Client: The target is a signal transduction histidine kinase dimerisation/phosphoacceptor domain-containing protein from Tautonia.

Target sequence: MTGPNHVREMVHDLRNRLTAIASAAIAIRKSNFDPELSEEMVEIIRNTIDRATETLNGLSQEYPGEER

Starting nanobody, numbered sequentially: EVQLVESGGGLVQPGGSLRLSCAASGRTIGIALLGWFRQAPGKGRELVASIYAGNGSTYYPDSVEGRFTISRDNAKRMVYLQMNSLRAEDTAVYYCAALGKDSSGDYYIYWGQGTQVTVSS

A model of the two together, with the target as the first chain:
Amino acid sequence: MTGPNHVREMVHDLRNRLTAIASAAIAIRKSNFDPELSEEMVEIIRNTIDRATETLNGLSQEYPGEER
Amino acid sequence: EVQLVESGGGLVQPGGSLRLSCAASGRTIGIALLGWFRQAPGKGRELVASIYAGNGSTYYPDSVEGRFTISRDNAKRMVYLQMNSLRAEDTAVYYCAALGKDSSGDYYIYWGQGTQVTVSS
């Protein structure tokens, strides 16, 4: 479960999730806070943050040395 | 899983027009946003149009507003980008993108392979 390909996949996954969050946030603001859109985008942001956090927690467990 | 395939890129003169197409297949349920990104050489990927699957709300950054139009045909599972009044700075690889749920119910962005648009005399 560890190695250069695994780390590259995790970085790719994290970048994808950050792009998703940014896109959802832009959609909320540019729709002038349309209620239907905003509700769904907030759900997306929350879910995506949770998944990114799980990826980071997994990385910290695999490389615990410098954890602060 | 969603598969996206772009087409319609090519070489065009400044001031010209192109229409990009994106065919979506596979698991298309749960798509919340559809859009187009572009990436010029040496630059990061930039969102240039998006459309909300719920009510069709659209977004464009200032750099393309008034010149680019996103649209979709739900029955054909197609997304389009109409690009008018093209400029040299619009030269980039254009990617179709879908923000939607994966098989686990988590949100992810799915990307096409990209289509090259070159604006040059």

Consultant: The structures here are computed rather than measured, so every effect on binding is a prediction.

Client: The first step is L33V/Y52H/N55D/L99V. What do those residues touch?

Consultant: On the target, Leu33 meets Ala27 and Met41, Asn55 hydrogen-bonds to Asp34, and Leu99 meets Ala20 and Ile44. Our Tyr52 lies against the target's Glu36, Leu37, Glu40 and Met41, hydrogen-bonding to Glu40. The result is a large predicted loss, with no reliable placement. Smaller side chains may leave gaps, and our Asp55 may repel the target's Asp34.

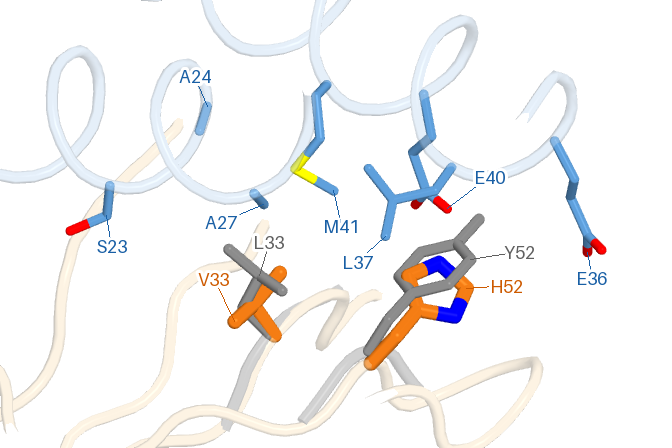
Y52H and L33V overlaid on the earlier pose, with old side chains gray, new ones orange, and target residues including Ala27, Glu40 and Met41 blue. Here and below, any dashes link polar atoms that lie close in one sampled model; the description keeps to bonds found in a majority of the models.

Client: What about I109A? Our Ile109, in CDR3, covers the target's Thr19 and Ala20, and its backbone hydrogen-bonds to Asn16.

Consultant: By the model, it is far less likely to bind, and no convincing complex forms. Alanine probably offers too little hydrophobic bulk here.

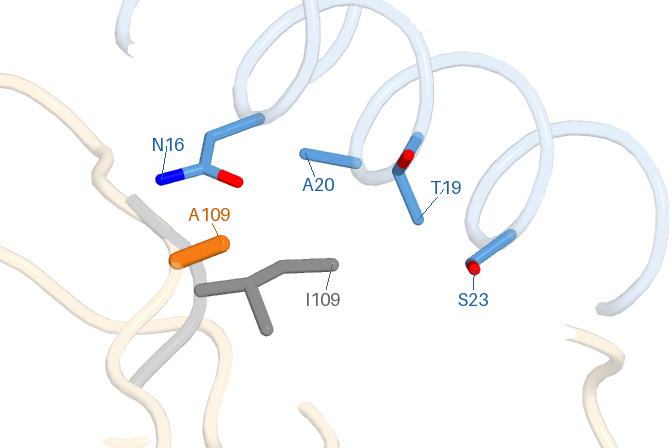
I109A near the target's Asn16, Thr19 and Ala20.

Client: Next is L33N/Y52V/Y59D/D106E. Besides Leu33 and Tyr52, it replaces Tyr59, which rests on the target's Ile26 and Lys30, and Asp106, which hydrogen-bonds to its Asn47 and salt-bridges to Arg51.

Consultant: The predicted loss is large, and the binding position is uncertain. Removing so much nonpolar surface is a plausible cause, though no one mutation can be blamed.

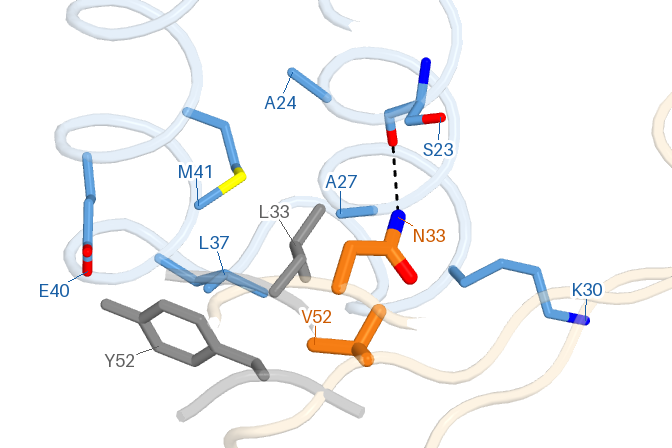
Y52V and L33N near the target's Ala27, Leu37 and Met41.

Client: And Y107W? Our Tyr107 leans on the target's Ile44 and Asn47, with backbone hydrogen bonds to Arg17 and Asn47.

Consultant: The prediction is essentially unchanged, so the baseline stays. Tryptophan keeps the packing, though those backbone bonds go, as does our Asp106's bond to the target's Asn47. Either ring seems to cover this patch adequately.

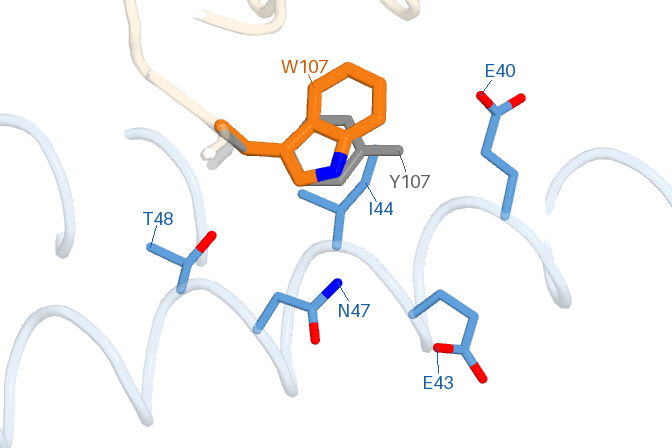
Y107W beside the target's Ile44 and Asn47.

Client: How does I29T/S57K/Y108D/I109M fare? Ile29 has no lasting target contact, Ser57 grazes the target's Leu37, and Tyr108 lies against its Asn16 and Arg17, next to our Ile109.

Consultant: It comes out level in the model and isn't kept. Our Lys57 salt-bridges to the target's Asp34, our Asp108 and Trp111 hydrogen-bond to its Asn16, and Met109 preserves isoleucine's contacts. Extra polar contacts need not add up to a gain.

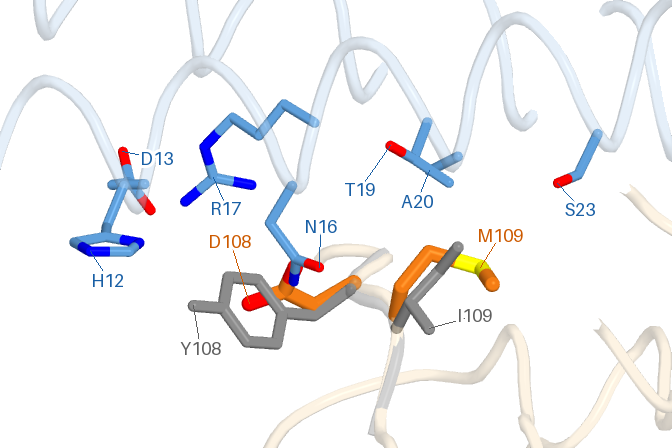
I109M and Y108D near the target's Asn16, Arg17, Thr19 and Ala20.

Client: What of Y107A, replacing the ring that lies on the target's Ile44 and Asn47?

Consultant: That is a predicted loss. Alanine still reaches the target's Ile44, but neither it nor our Asp106 holds Asn47, and our framework Phe37 leaves the target's Thr19. A large ring probably helps seat the whole loop.

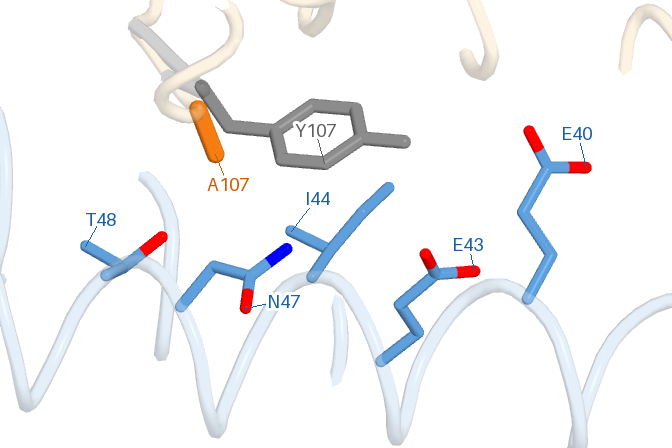
Y107A beside the target's Ile44 and Asn47.

Client: Then L33N/Y52F/Y108S/I109L, altering our contacts around the target's Met41 and from its Asn16 to Ala20?

Consultant: The model makes this much less likely to bind and finds no dependable pose. Polar asparagine may suit the target's Ala27 and Met41 poorly, and phenylalanine lacks the hydroxyl for bonding to Glu40, but these effects can't be separated.

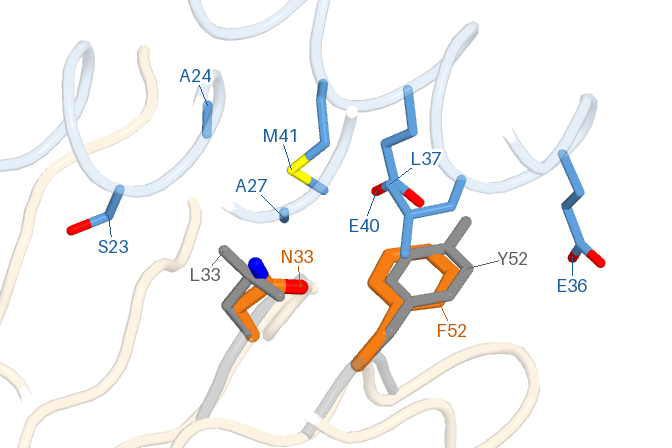
Y52F and L33N overlaid on the earlier pose, near the target's Ala27, Glu40 and Met41.

Client: What happens with S57I? That CDR2 serine only brushes the target's Leu37.

Consultant: It brings a predicted gain and becomes the baseline. Isoleucine nestles against the target's Ser31, Asp34 and Leu37, apparently filling space that serine leaves open.

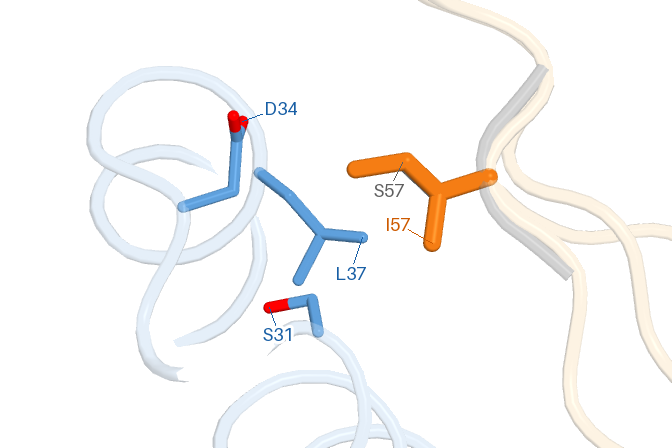
S57I beside the target's Ser31, Asp34 and Leu37.

Client: Now Y108D alone, replacing the tyrosine against the target's Asn16 and Arg17.

Consultant: This is more likely to bind, by the model, and is carried forward. Aspartate hardly reaches the target's Arg17, but its neighbors rearrange. Our Tyr107 hydrogen-bonds to the target's Glu40 and our Trp111 to Asn16. Our Ile109 trades its backbone bond and its hold on the target's Thr19 and Ala20 for packing on Asn16. The loop may settle better, though the contacts don't clearly explain the gain.

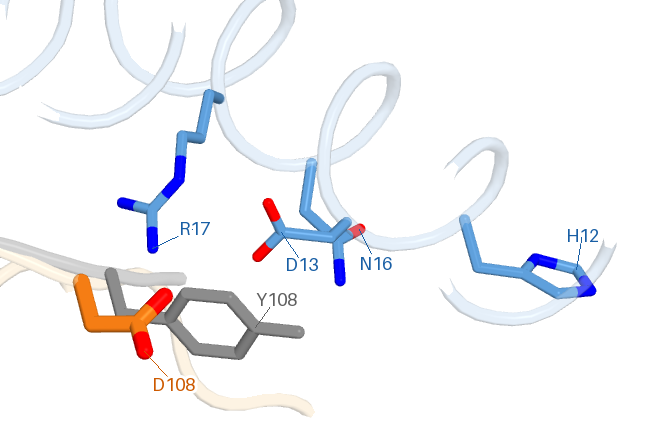
Y108D near the target's Asn16 and Arg17.

Client: With our Ile109 now resting only on the target's Asn16, what does I109M do?

Consultant: There is no real predicted change, and isoleucine stays. Methionine reaches the target's Thr19 and Ala20 instead, seemingly an even exchange.

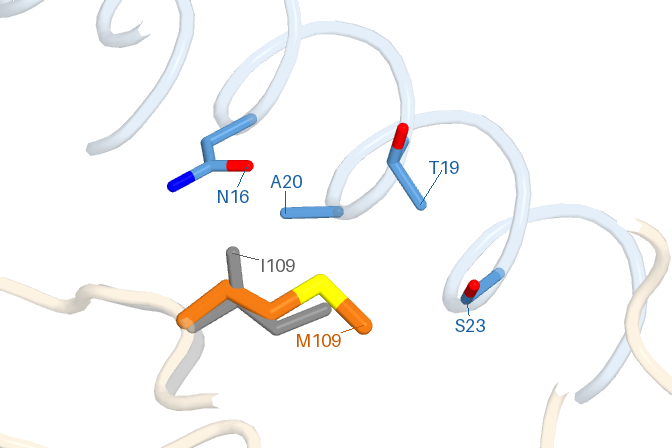
I109M near the target's Asn16, Thr19 and Ala20.

Client: Consider Y52F/G54R/Y59W/D106S. Gly54 skims the target's Glu36, while Tyr52, Tyr59 and Asp106 still engage its Glu40, Lys30 and Arg51, respectively.

Consultant: A large predicted loss follows. Our Arg54 salt-bridges to the target's Glu36 and our Trp59 adds Ala27, but Phe52 shifts from Glu40 toward Ala27 and Ser31. Our Ser106 keeps a hydrogen bond to the target's Arg51 without the charge pairing, and our Asn55 and Ile57 lose its Asp34. The new contacts apparently can't offset the disturbed ones.

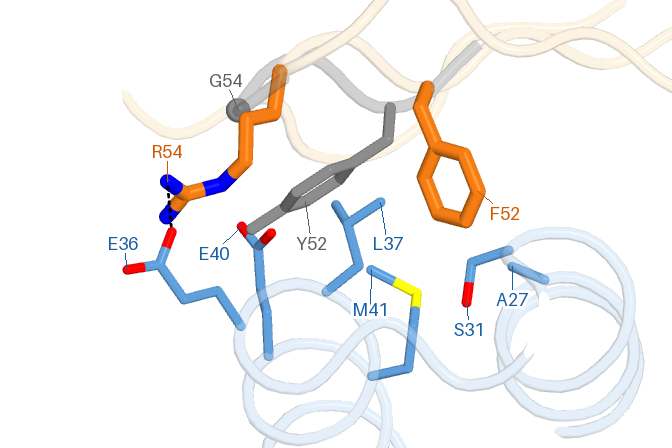
Y52F and G54R near the target's Ala27, Glu36 and Glu40.

Client: And L33I/Y52F/Y59A/L99A? Leu33 now touches the target's Ser23 as well as Ala27 and Met41. The others cover its Glu40, Ile26 and Ile44, among neighboring residues.

Consultant: Binding is far less likely in the model, with no trustworthy arrangement. The alanines probably strip packing from both target helices, though the other mutations may contribute.

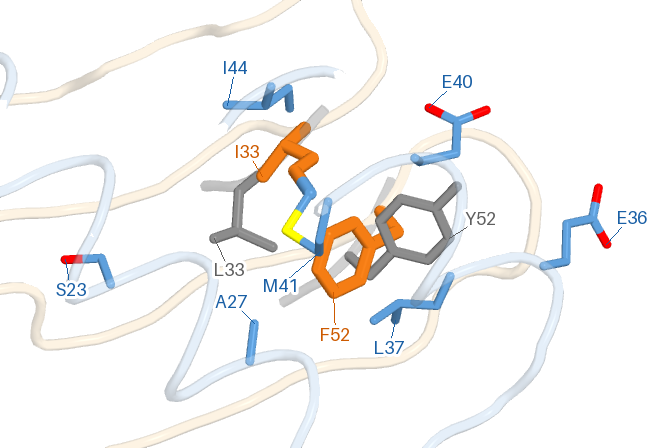
Y52F and L33I near the target's Ser23, Ala27, Glu40 and Met41.

Client: Next comes I57H/L99I/Y107W/I109M. On the target, Ile57 touches Ser31, Asp34 and Leu37; Leu99 touches Ala20 and Ile44; Tyr107 engages Glu40, Ile44 and Asn47; and Ile109 touches Asn16.

Consultant: Together they give a predicted gain and form the new baseline. His57 adds a hydrogen bond to the target's Asp34, and Ile99 keeps leucine's contacts. Trp107 spreads across the target's Glu40, Glu43, Ile44 and Asn47, while Met109 recovers Thr19, Ala20 and the backbone bond to Asn16. Broader coverage may explain it, but no single mutation earns the credit: Y107W and I109M were each neutral on earlier baselines.

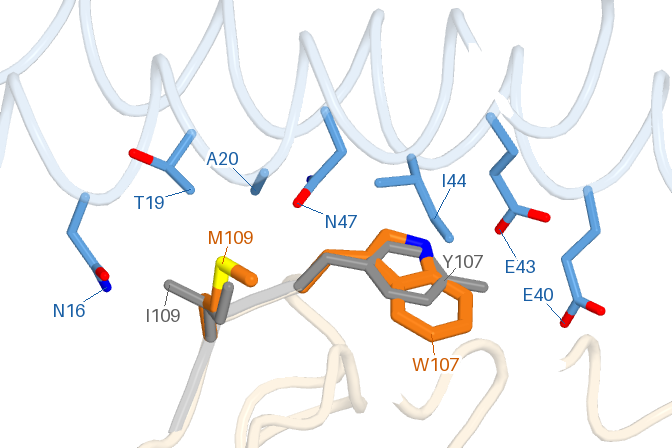
Y107W and I109M near the target's Thr19, Ala20, Glu43 and Ile44.

Client: What about Y52E, replacing the ring that lies over the target's Leu37 and Met41 and bonds to its Glu40?

Consultant: The model shows a large loss and can't place the nanobody with confidence. Glutamate likely gives up the hydrophobic packing while bringing negative charge near the target's Glu36 and Glu40.

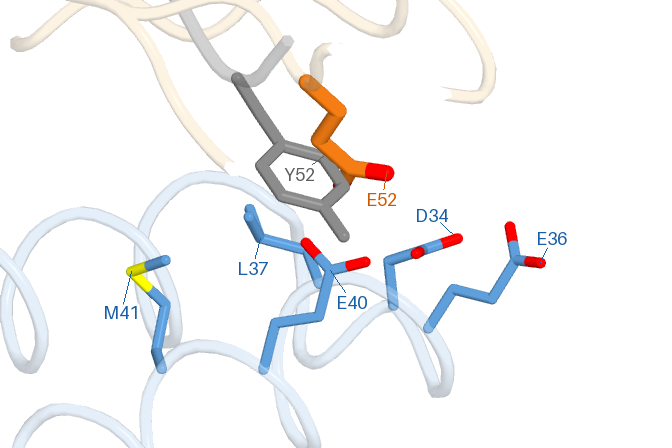
Y52E near the target's Glu36, Leu37, Glu40 and Met41.

Client: And I99P, where our isoleucine spans the target's Ala20 and Ile44?

Consultant: It is much less likely to bind, by the model, with no settled pose. Proline has less reach and restricts the backbone, so it may distort the base of CDR3.

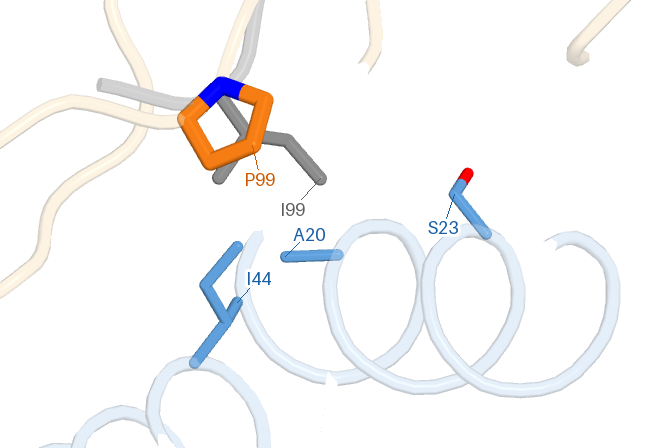
I99P near the target's Ala20, Ser23 and Ile44.

Client: How about M109L? Our methionine covers the target's Thr19 and Ala20, with its backbone bonded to Asn16.

Consultant: The prediction holds steady, and methionine remains. Leucine rests on the target's Asn16 and Thr19 without that bond. Hydrophobic size seems to matter more here than exact shape.

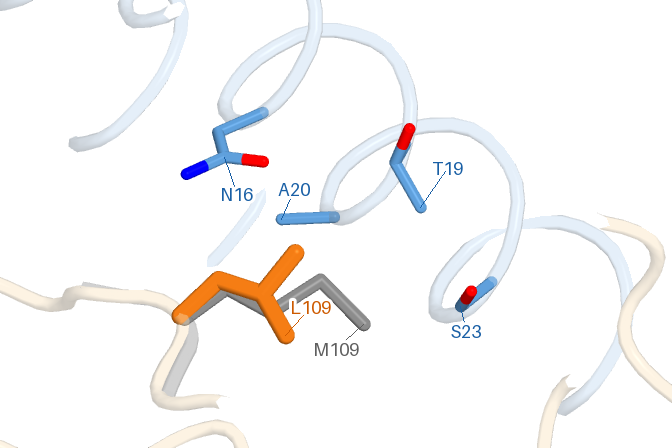
M109L near the target's Asn16, Thr19 and Ala20.

Client: What does A32S do? That CDR1 alanine sits against the target's Glu40.

Consultant: It makes no appreciable predicted difference and isn't adopted. Serine hydrogen-bonds to the target's Glu40, perhaps merely replacing bonds both would make with water.

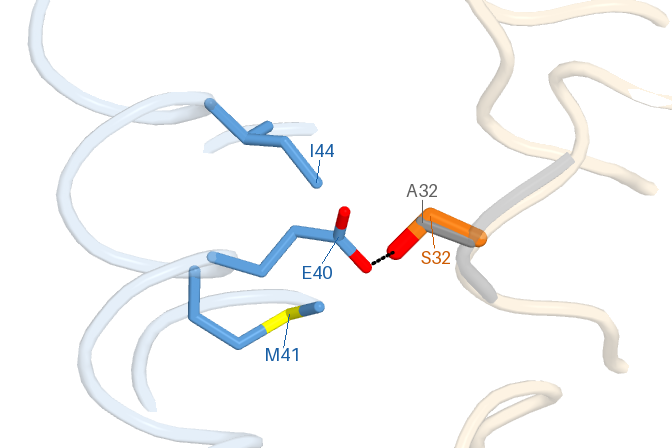
A32S beside the target's Glu40.

Client: And H57F? Our histidine touches the target's Ser31, Asp34 and Leu37, hydrogen-bonding to Asp34.

Consultant: It is about as likely to bind, by the model, so histidine stays. Phenylalanine keeps the packing without the bond, suggesting that filling the space is what counts.

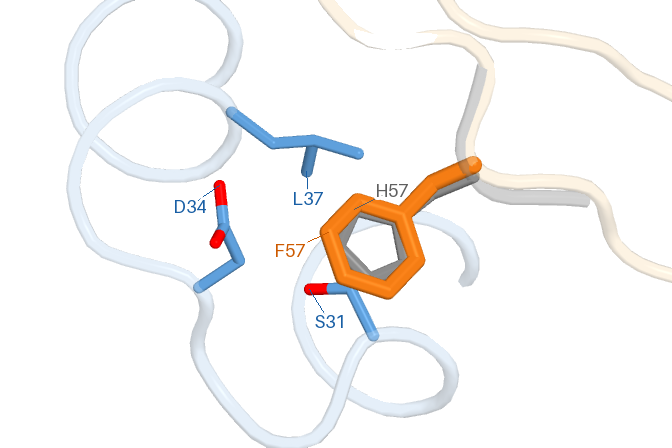
H57F beside the target's Ser31, Asp34 and Leu37.

Client: Which design comes out best?

Consultant: The baseline carrying S57H/L99I/Y107W/Y108D/I109M. It shows a large predicted gain over the start, with a confidently modeled interface.

Its sequence: EVQLVESGGGLVQPGGSLRLSCAASGRTIGIALLGWFRQAPGKGRELVASIYAGNGHTYYPDSVEGRFTISRDNAKRMVYLQMNSLRAEDTAVYYCAAIGKDSSGDWDMYWGQGTQVTVSS

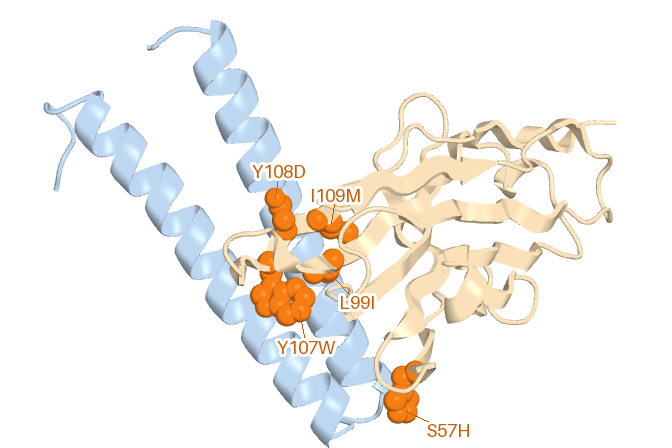
The whole final complex, with the target pale blue, the nanobody pale orange, and side chains that differ from the start as orange spheres.

Client: So what does this target want from a binder?

Consultant: The predictions favor hydrophobic coverage of its helices, edged with polar contacts. Keep our Tyr52 over the target's Leu37 and Met41, bonded to Glu40. Use an aromatic at our position 107, against the target's Ile44 and Asn47, and isoleucine, methionine or leucine at 109, near its Asn16 and Thr19. Our position 57 favors enough bulk to reach the target's Ser31 and Asp34, position 99 suits leucine or isoleucine against its Ala20 and Ile44, and 108 does better with aspartate than tyrosine.

Our Leu33, Asn55, Tyr59 and Asp106 also look worth keeping, the last for its salt bridge to the target's Arg51, though they change only in combinations. Avoid glutamate at our position 52, proline at 99 and alanine at 107 or 109, and don't expect an added hydrogen bond or salt bridge alone to improve predicted binding.